# Side-chain swaps in a minibinder against a Campylobacter methyltransferase

The target is a methyltransferase from Campylobacter.

Target sequence: MKLNKIYNTDCLEFMRSMPDSCVDLVVTDPPYEIHTKGGGLGKRPVYENGALSKISQGFDAEATLEQIARICKKINIFIFCSTKQKPRIMNWGYERDCNIAELAWYKPNAAPFTNNTFKSDLENIIYIREKGVKIKGISRLFTHNCGKSKYGHPTEKPLEIIEKLILTASNEGDLIFDPFMGSGTTAAACKELNRNFIGCEIESKYCEIAEKRLRKTIRGLL

Starting minibinder sequence: MSREELKREVRELARRIAEEFIRSGENAVIAELLYYKLKRLKKEFSEMGLPPEEVLRIAFKEARRTMKGKYEKVLRKIEEKLR

In silico complex, binder last:
């Protein structure tokens, strides 16, 4: 297993090959489950043969979190999730006597009007840590405008937010794992912050995008 | 890139880095982020041909201007670490 690499593979397959207790922190943004008929993303029939359908499918949270718990030196996880996913993820941590915090990304420029629902201006982040894991304090609320994806990934998160999560819960030289690397935001943050990383991404095009991103100068990052 | 173009880029990036710090508010994690971004700025522009001390001088001058004289203790600590 080589450090500072993005593997084009399924994350459950890759994690089975990883040693116990080898990772200091997990930071990840797995696919959200979307249950819409017709025009929504997710498990729609029009996408069942395409790469996009794999991206929009949910993930097996229990299997993924169990492997993450095995490979972490101590449970230490930041995970983005939908509101629907949140109760199961939080309960998983409580069942293991972990400390849990809720963090959020607030998007001031989110679409201003929705019918019969709340404005879609908040993204959830759950932090799960084993007792004894120490952090540096930060605000639980990250205010950052959303924008069009810079690197072509439909669920790309702001680099600034990922950098803060990594800094608060890791030390220089630590190993950060992201089982759902996407366009490589976690990898880019690790490179800037002198952390080691390993990532999984099933879509080869996103692996290529993430590798290209890692070669860019600071001008391309801002 | 000409030397003057490189200096302009250092100023622009230093301004953006300082603005990010201001938006985030001062704490130990955010100060650490400021340090890593300025360290990378120094390294990359030195590799492009500006003397490292000149990159730092330009970057910290612009950061101080952008921060309007606030956060001087944080900036001095970072400047000492990057020397």
């Amino acid at each position: 297993m080589k450090l500072n690499k993005i593997y084009n593979t399924d994350c459950l397959e890759f994690m089975r090959s990883m040693p116990d207790s080898c990772v200091d922190l997990v930071v990840t943004d797995p696919p959200y489950e979307i249950h819409t008929k017709g025009g929504g993303l997710g498990k729609r029939p029009v996408y069942e043969n395409g790469a996009l359908s794999k991206i929009s499918q949910g993930f097996d949270a229990e299997a993924t979190l169990e492997q993450i718990a095995r490979i972490c030196k101590k449970i230490n996880i930041f995970i983005f999730c939908s509101t629907k996913q949140k109760p199961r993820i939080m309960n998983w941590g409580y069942e293991r006597d972990c400390n849990i915090a809720e963090l959020a990304w607030y998007k001031p420029n989110a679409a201003p009007f929705t019918n019969n629902t709340f404005k879609s201006d908040l993204e959830n982040i759950i932090y799960i840590r084993e007792k004894g894991v120490k952090i540096k304090g930060i605000s639980r609320l990250f205010t950052h405008n959303c924008g069009k994806s810079k690197y072509g990934h439909p669920t790309e998160k702001p680099l600034e937010i990922i950098e803060k999560l990594i800094l608060t819960a890791s030390n220089e030289g630590d190993l950060i794992f992201d089982p759902f690397m996407g366009s490589g935001t976690t990898a880019a943050a690790c490179k800037e912050l002198n952390r080691n990383f390993i990532g999984c991404e099933i879509e080869s095009k996103y692996c290529e995008i993430a590798e290209k991103r890692l070669r860019k100068t600071i001008r391309g990052l801002l | 890139m000409s030397r003057e173009e490189l200096k302009r880029e250092v100023r622009e990036l230093a301004r953006r880095i300082a603005e990010e710090f201001i938006r985030s508010g001062e704490n130990a994690v955010i100060a650490e982020l400021l340090y890593y971004k300025l360290k990378r700025l120094k390294k990359e522009f030195s590799e492009m041909g500006l003397p490292p001390e000149e990159v730092l001088r330009i970057a910290f001058k612009e950061a101080r201007r952008t921060m309007k004289g606030k956060y001087e203790k944080v900036l001095r600590k970072i400047e000492e670490k990057l020397r």

All structures and effects on binding described here are computed predictions, not laboratory measurements.

## Step 1: A28E

The swap A28E, in helix 2 of the binder, leaves predicted affinity essentially unchanged. Alanine has no lasting contact with the target, whereas glutamate reaches target K136 and rests against it. Although the charges are complementary, no salt bridge appears, which may be why the added contact earns nothing. The starting design remains the incumbent.

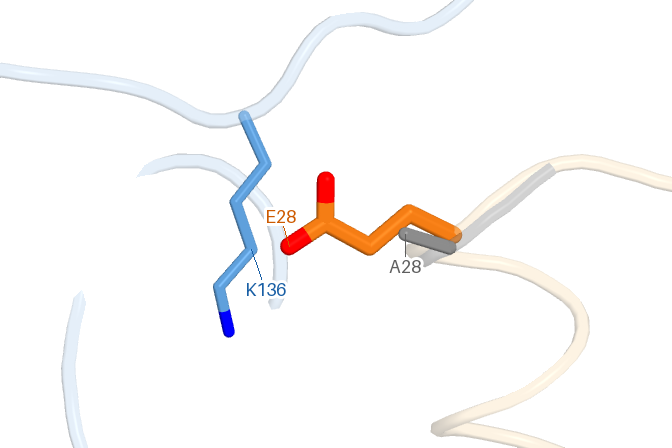
A28E beside target K136, with the old side chain in gray, the new one in orange and the target in blue. Throughout, dashed lines are the polar contacts of just the one model drawn; the text goes by what most predictions agree on, which may be fewer bonds.

## Step 2: F45Y

With F45Y, toward the far end of helix 2, predicted affinity increases. Phenylalanine lies against target R219, and tyrosine, which keeps the ring and adds a hydroxyl, also meets target I218.

Helix 1 adjusts as well. Binder E9 gains contact with target L222 while binder I17 loses it, binder L13 shifts from target R219 to I218, and binder R16 hydrogen-bonds to the backbone of target L221. The benefit may therefore come from a better overall fit to the target's C-terminal segment as much as from the tyrosine's own contacts. This variant becomes the incumbent.

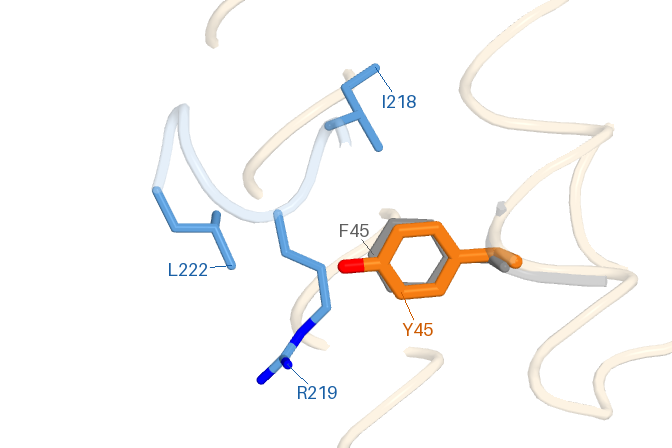
F45Y with target I218, R219 and L222.

## Step 3: A63I

A63I, in helix 3, performs on a par with the incumbent in silico. Neither alanine nor the bulkier isoleucine engages the target in a sustained way, so the extra hydrophobic surface has no partner across the interface. The swap is not kept.

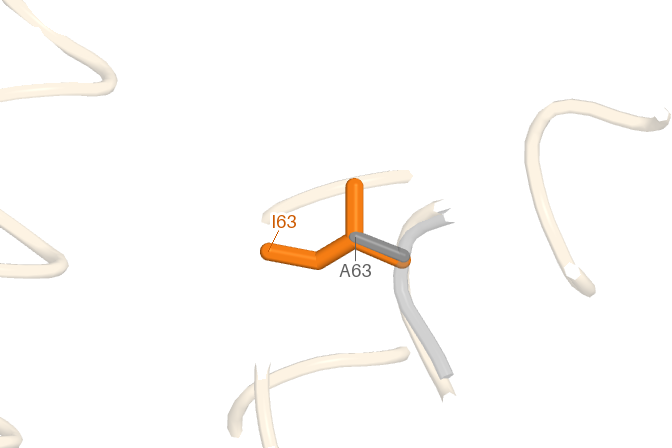
A63I, with no target residue near enough to be drawn.

## Step 4: I30N

The helix 2 swap I30N is predicted to boost binding. Isoleucine sits against target K164, whereas asparagine only grazes it, and neighboring binder V29 now makes contact with that lysine. A small polar residue may suit the surroundings of a charged side chain better, or may let V29 settle closer, but the contacts do not establish either explanation. I30N joins F45Y in the incumbent.

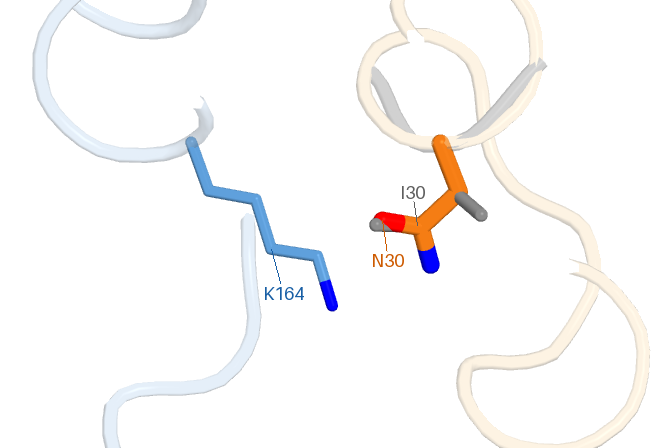
I30N next to target K164.

## Step 5: K37Q

Predicted affinity decreases sharply with K37Q, in the middle of helix 2. The lysine forms salt bridges with target E163 and E192. Glutamine, shorter and uncharged, makes only glancing contact with those glutamates and target I218, and binder L33 also loses its contact with target K164. Polarity alone seems unable to replace a positive charge at this acidic patch. The incumbent keeps K37.

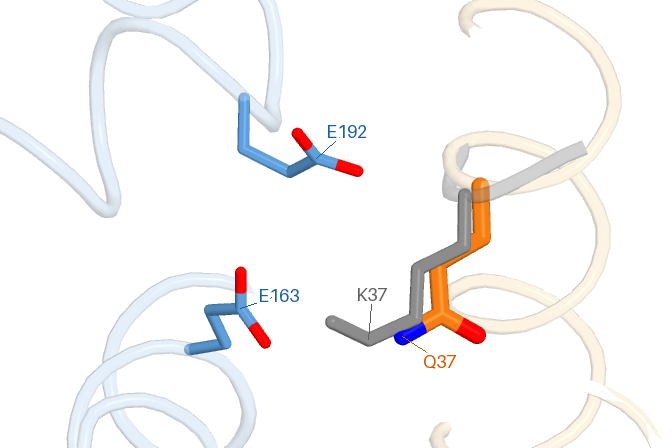
K37Q with target E163 and E192.

## Step 6: E20M

E20M, in helix 1, outperforms the incumbent in silico. The original glutamate leans on target E160, placing its negative charge close to both that residue and target E163. Methionine preserves the contact with E160 using a flexible, neutral side chain, and binder K37 adds close packing to its salt bridge with target E192. Relief of charge repulsion is the likely reason for the gain. The new incumbent carries F45Y, I30N and E20M.

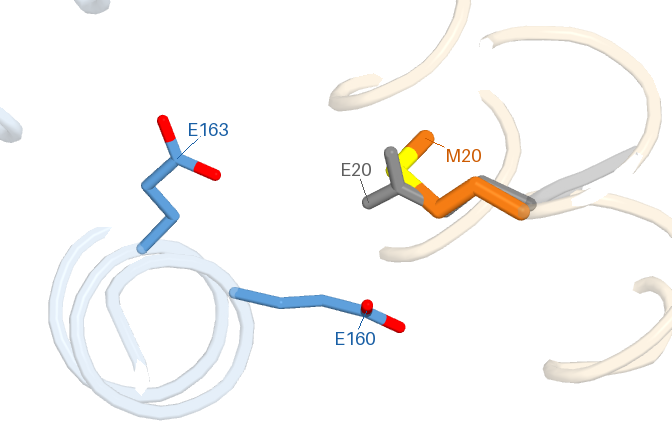
E20M with target E160 and E163.

## Step 7: L41V

Shortening a helix 2 side chain through L41V has no appreciable effect on predicted binding. Valine touches target I218 just as leucine does. Meanwhile, binder E9 and E12 pick up target L222, and binder L13, whose partner varies between models, moves from target R219 to I218. Either aliphatic residue appears adequate here, and L41 stays.

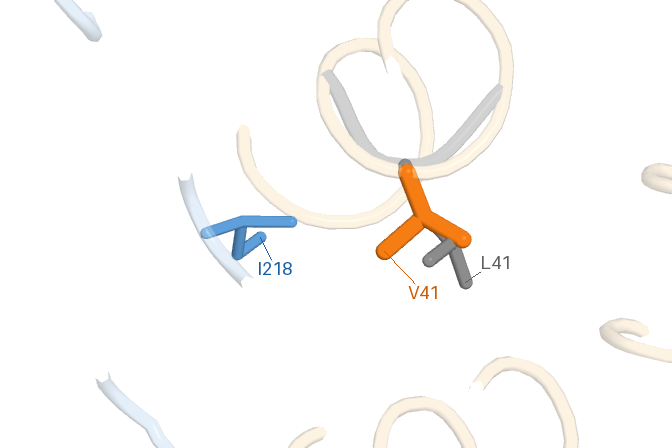
L41V against target I218.

## Step 8: E9D

Predicted affinity holds steady with E9D in helix 1. In the incumbent, the glutamate only brushes target R219, while the shorter aspartate lies against it and forms a salt bridge. The contacts do not explain why this brings no benefit, although ion pairs open to water often contribute little. The swap is set aside.

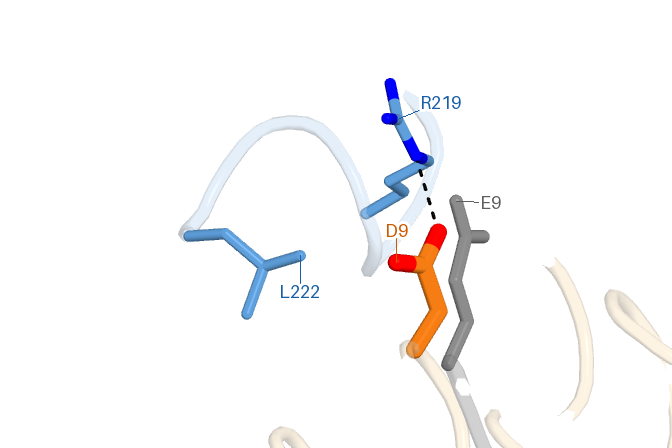
E9D with target R219 and L222.

## Step 9: E32L

E32L, in helix 2, is predicted to diminish binding. Glutamate pairs its carboxylate with target K136 while also resting on target L167. Leucine touches both residues but cannot form the salt bridge, and its greater hydrophobicity apparently does not make up the difference. The incumbent retains E32.

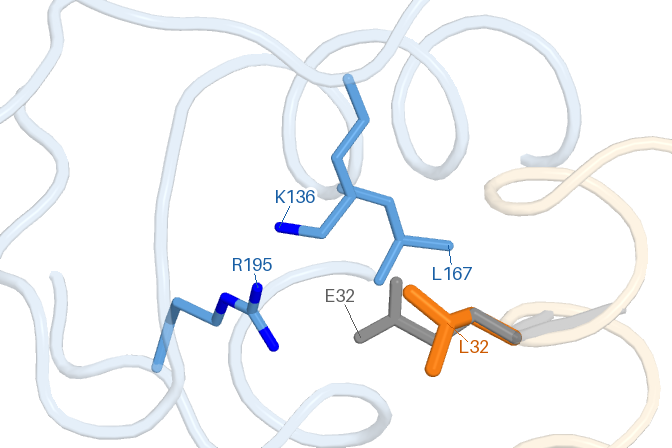
E32L among target K136, L167 and R195.

## Step 10: K37V

The helix 2 variant K37V underperforms in silico by a wide margin. The binder can no longer be placed reliably on the target, so no contacts can be assigned to the valine. A short, neutral side chain cannot reproduce the lysine's salt bridges with target E163 and E192, which suggests the same cause as for K37Q. The swap is discarded.

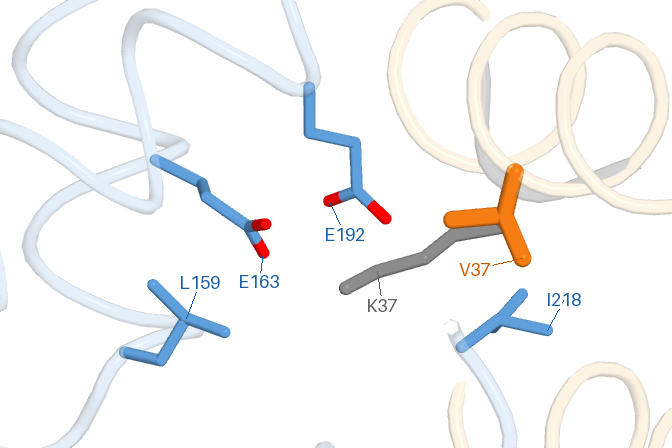
K37V laid onto the incumbent's pose, with target L159, E163, E192 and I218.

## Step 11: Y36K

With Y36K, also in helix 2, predicted affinity decreases steeply. Tyrosine lies against target L167 and L193 and hydrogen-bonds to target E172 and R195. The lysine variant yields no trustworthy binding geometry, so its contacts are unknown. A flexible, charged chain is probably a poor substitute for a broad ring over those leucines. Y36 remains in place.

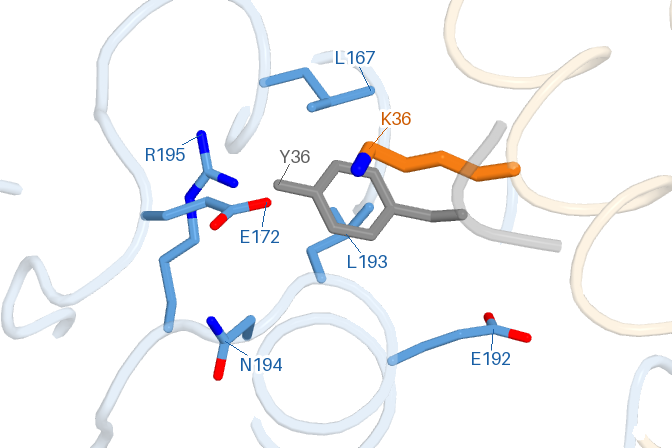
Y36K with target L167, E172, E192, L193, N194 and R195.

## Step 12: M20R

M20R, in helix 1, underperforms the incumbent in silico. Methionine rests on target E160, but arginine, despite its complementary charge, contacts target L222 instead. Binder R23 also loses its salt bridge to target E160, perhaps because another arginine one helical turn away disturbs it.

Methionine thus ranks above both glutamate and arginine, suggesting that this position is better served by neutral packing than by either charge. The incumbent keeps M20.

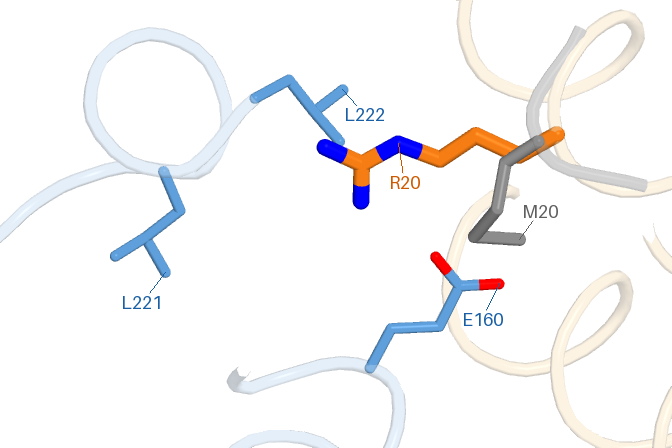
M20R with target E160, L221 and L222.

## Step 13: K37G

Removing a helix 2 side chain with K37G is predicted to diminish binding severely. Nothing remains at this position to pair with target E163 and E192, and the modelled complex is too uncertain to interpret. Glycine may also loosen the helix, but the feature it shares with glutamine and valine is the lack of a long, positively charged side chain. The incumbent is unchanged.

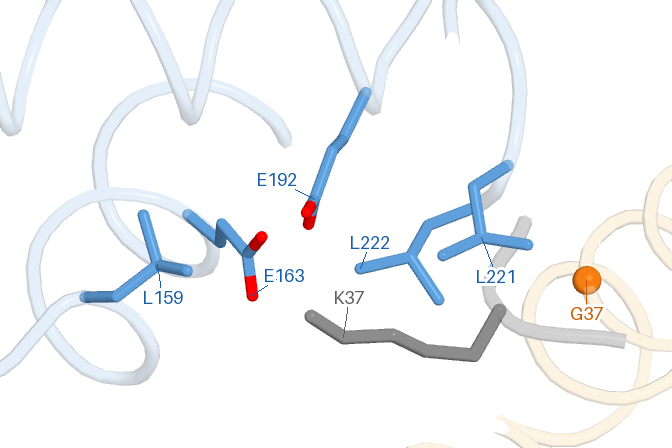
K37G with target L159, E163, E192, L221 and L222.

## Step 14: Y36F

Y36F, in helix 2, roughly matches the incumbent in silico. Phenylalanine gives up the hydrogen bonds to target E172 and R195, yet it still covers target L167 and L193 and touches E172. Read alongside Y36K, this suggests that the ring supplies most of the position's value and that the hydroxyl is dispensable. With no gain from the swap, tyrosine is retained.

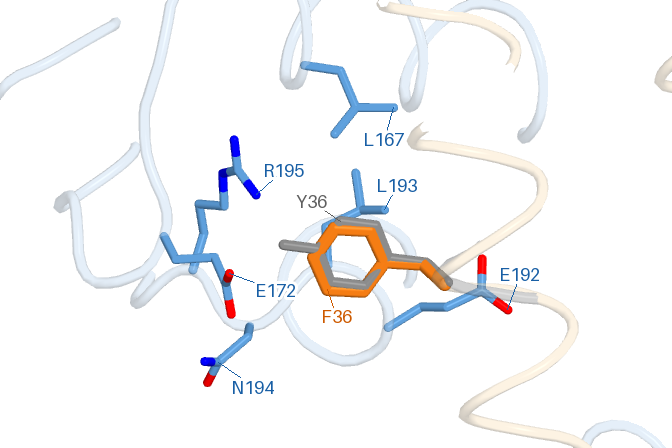
Y36F with target L167, E172, E192, L193, N194 and R195.

## Step 15: V29P

Predicted affinity decreases greatly with V29P, early in helix 2. Valine nestles among target K136, I138, K164, L167 and T168. Proline keeps K136, I138 and T168 but loses K164 and L167.

New contacts elsewhere fail to compensate: binder R16 touches target L222 and hydrogen-bonds to its backbone, and binder Y36 meets target E192. Poorer filling of the site is a plausible cause, and proline's constrained backbone may contribute. The swap is not adopted.

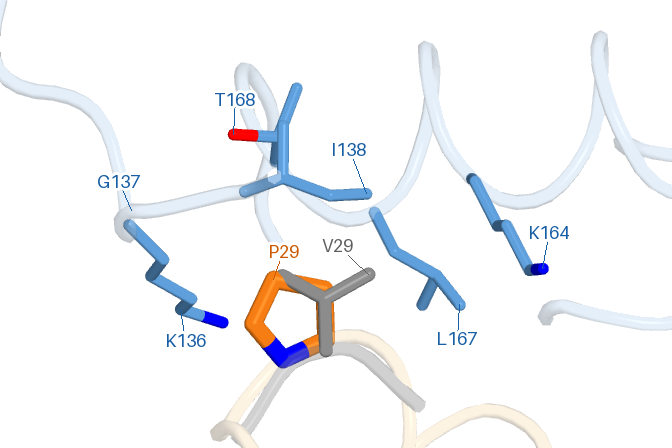
V29P with target K136, G137, I138, K164, L167 and T168.

## The best design and what the target favors

The best design overall is the incumbent from step 6, which combines E20M, I30N and F45Y. It far outperforms the starting design in silico, and its interface is predicted with confidence.

Final sequence: MSREELKREVRELARRIAEMFIRSGENAVNAELLYYKLKRLKKEYSEMGLPPEEVLRIAFKEARRTMKGKYEKVLRKIEEKLR

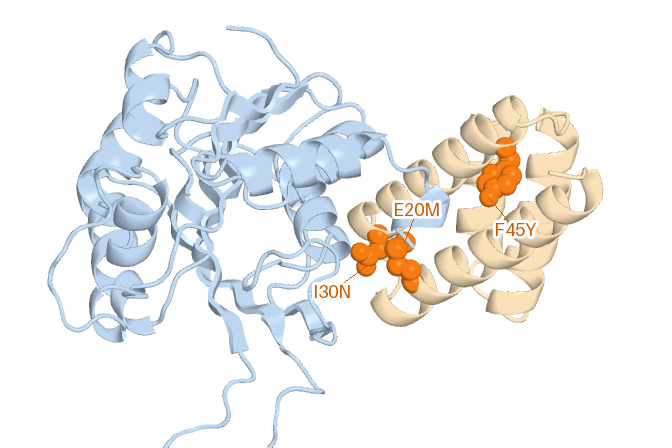
The whole final complex, with the target in pale blue, the binder in pale orange and the side chains changed by E20M, I30N and F45Y as orange spheres.

The predictions favor an interface built on binder helix 2. They call for lysine at position 37 to pair with target E163 and E192, and for an aromatic ring, tyrosine or phenylalanine, at position 36 over target L167 and L193. Valine suits position 29, near target I138 and L167, and glutamate suits position 32, opposite target K136. Position 41 accepts leucine or valine against target I218. Binder L33, R40 and E44 also line this face, although no swap tests them.

On helix 1, the models prefer neutral methionine at position 20 beside target E160, with which binder R23 and S24 make polar contacts. They also prefer asparagine to isoleucine at position 30 and tyrosine to phenylalanine at position 45. Neither N30 nor Y45 is a firm contact in the final complex, so their benefit may be indirect. The swaps tried at binder positions 9, 28 and 63 make little computed difference, even where they add a contact.

The changes to avoid, on these predictions, are loss of the positive charge at binder position 37, lysine in place of the ring at 36 and proline at 29. Less costly, but still disfavored, are leucine in place of the acid at 32 and a side chain of either charge at 20.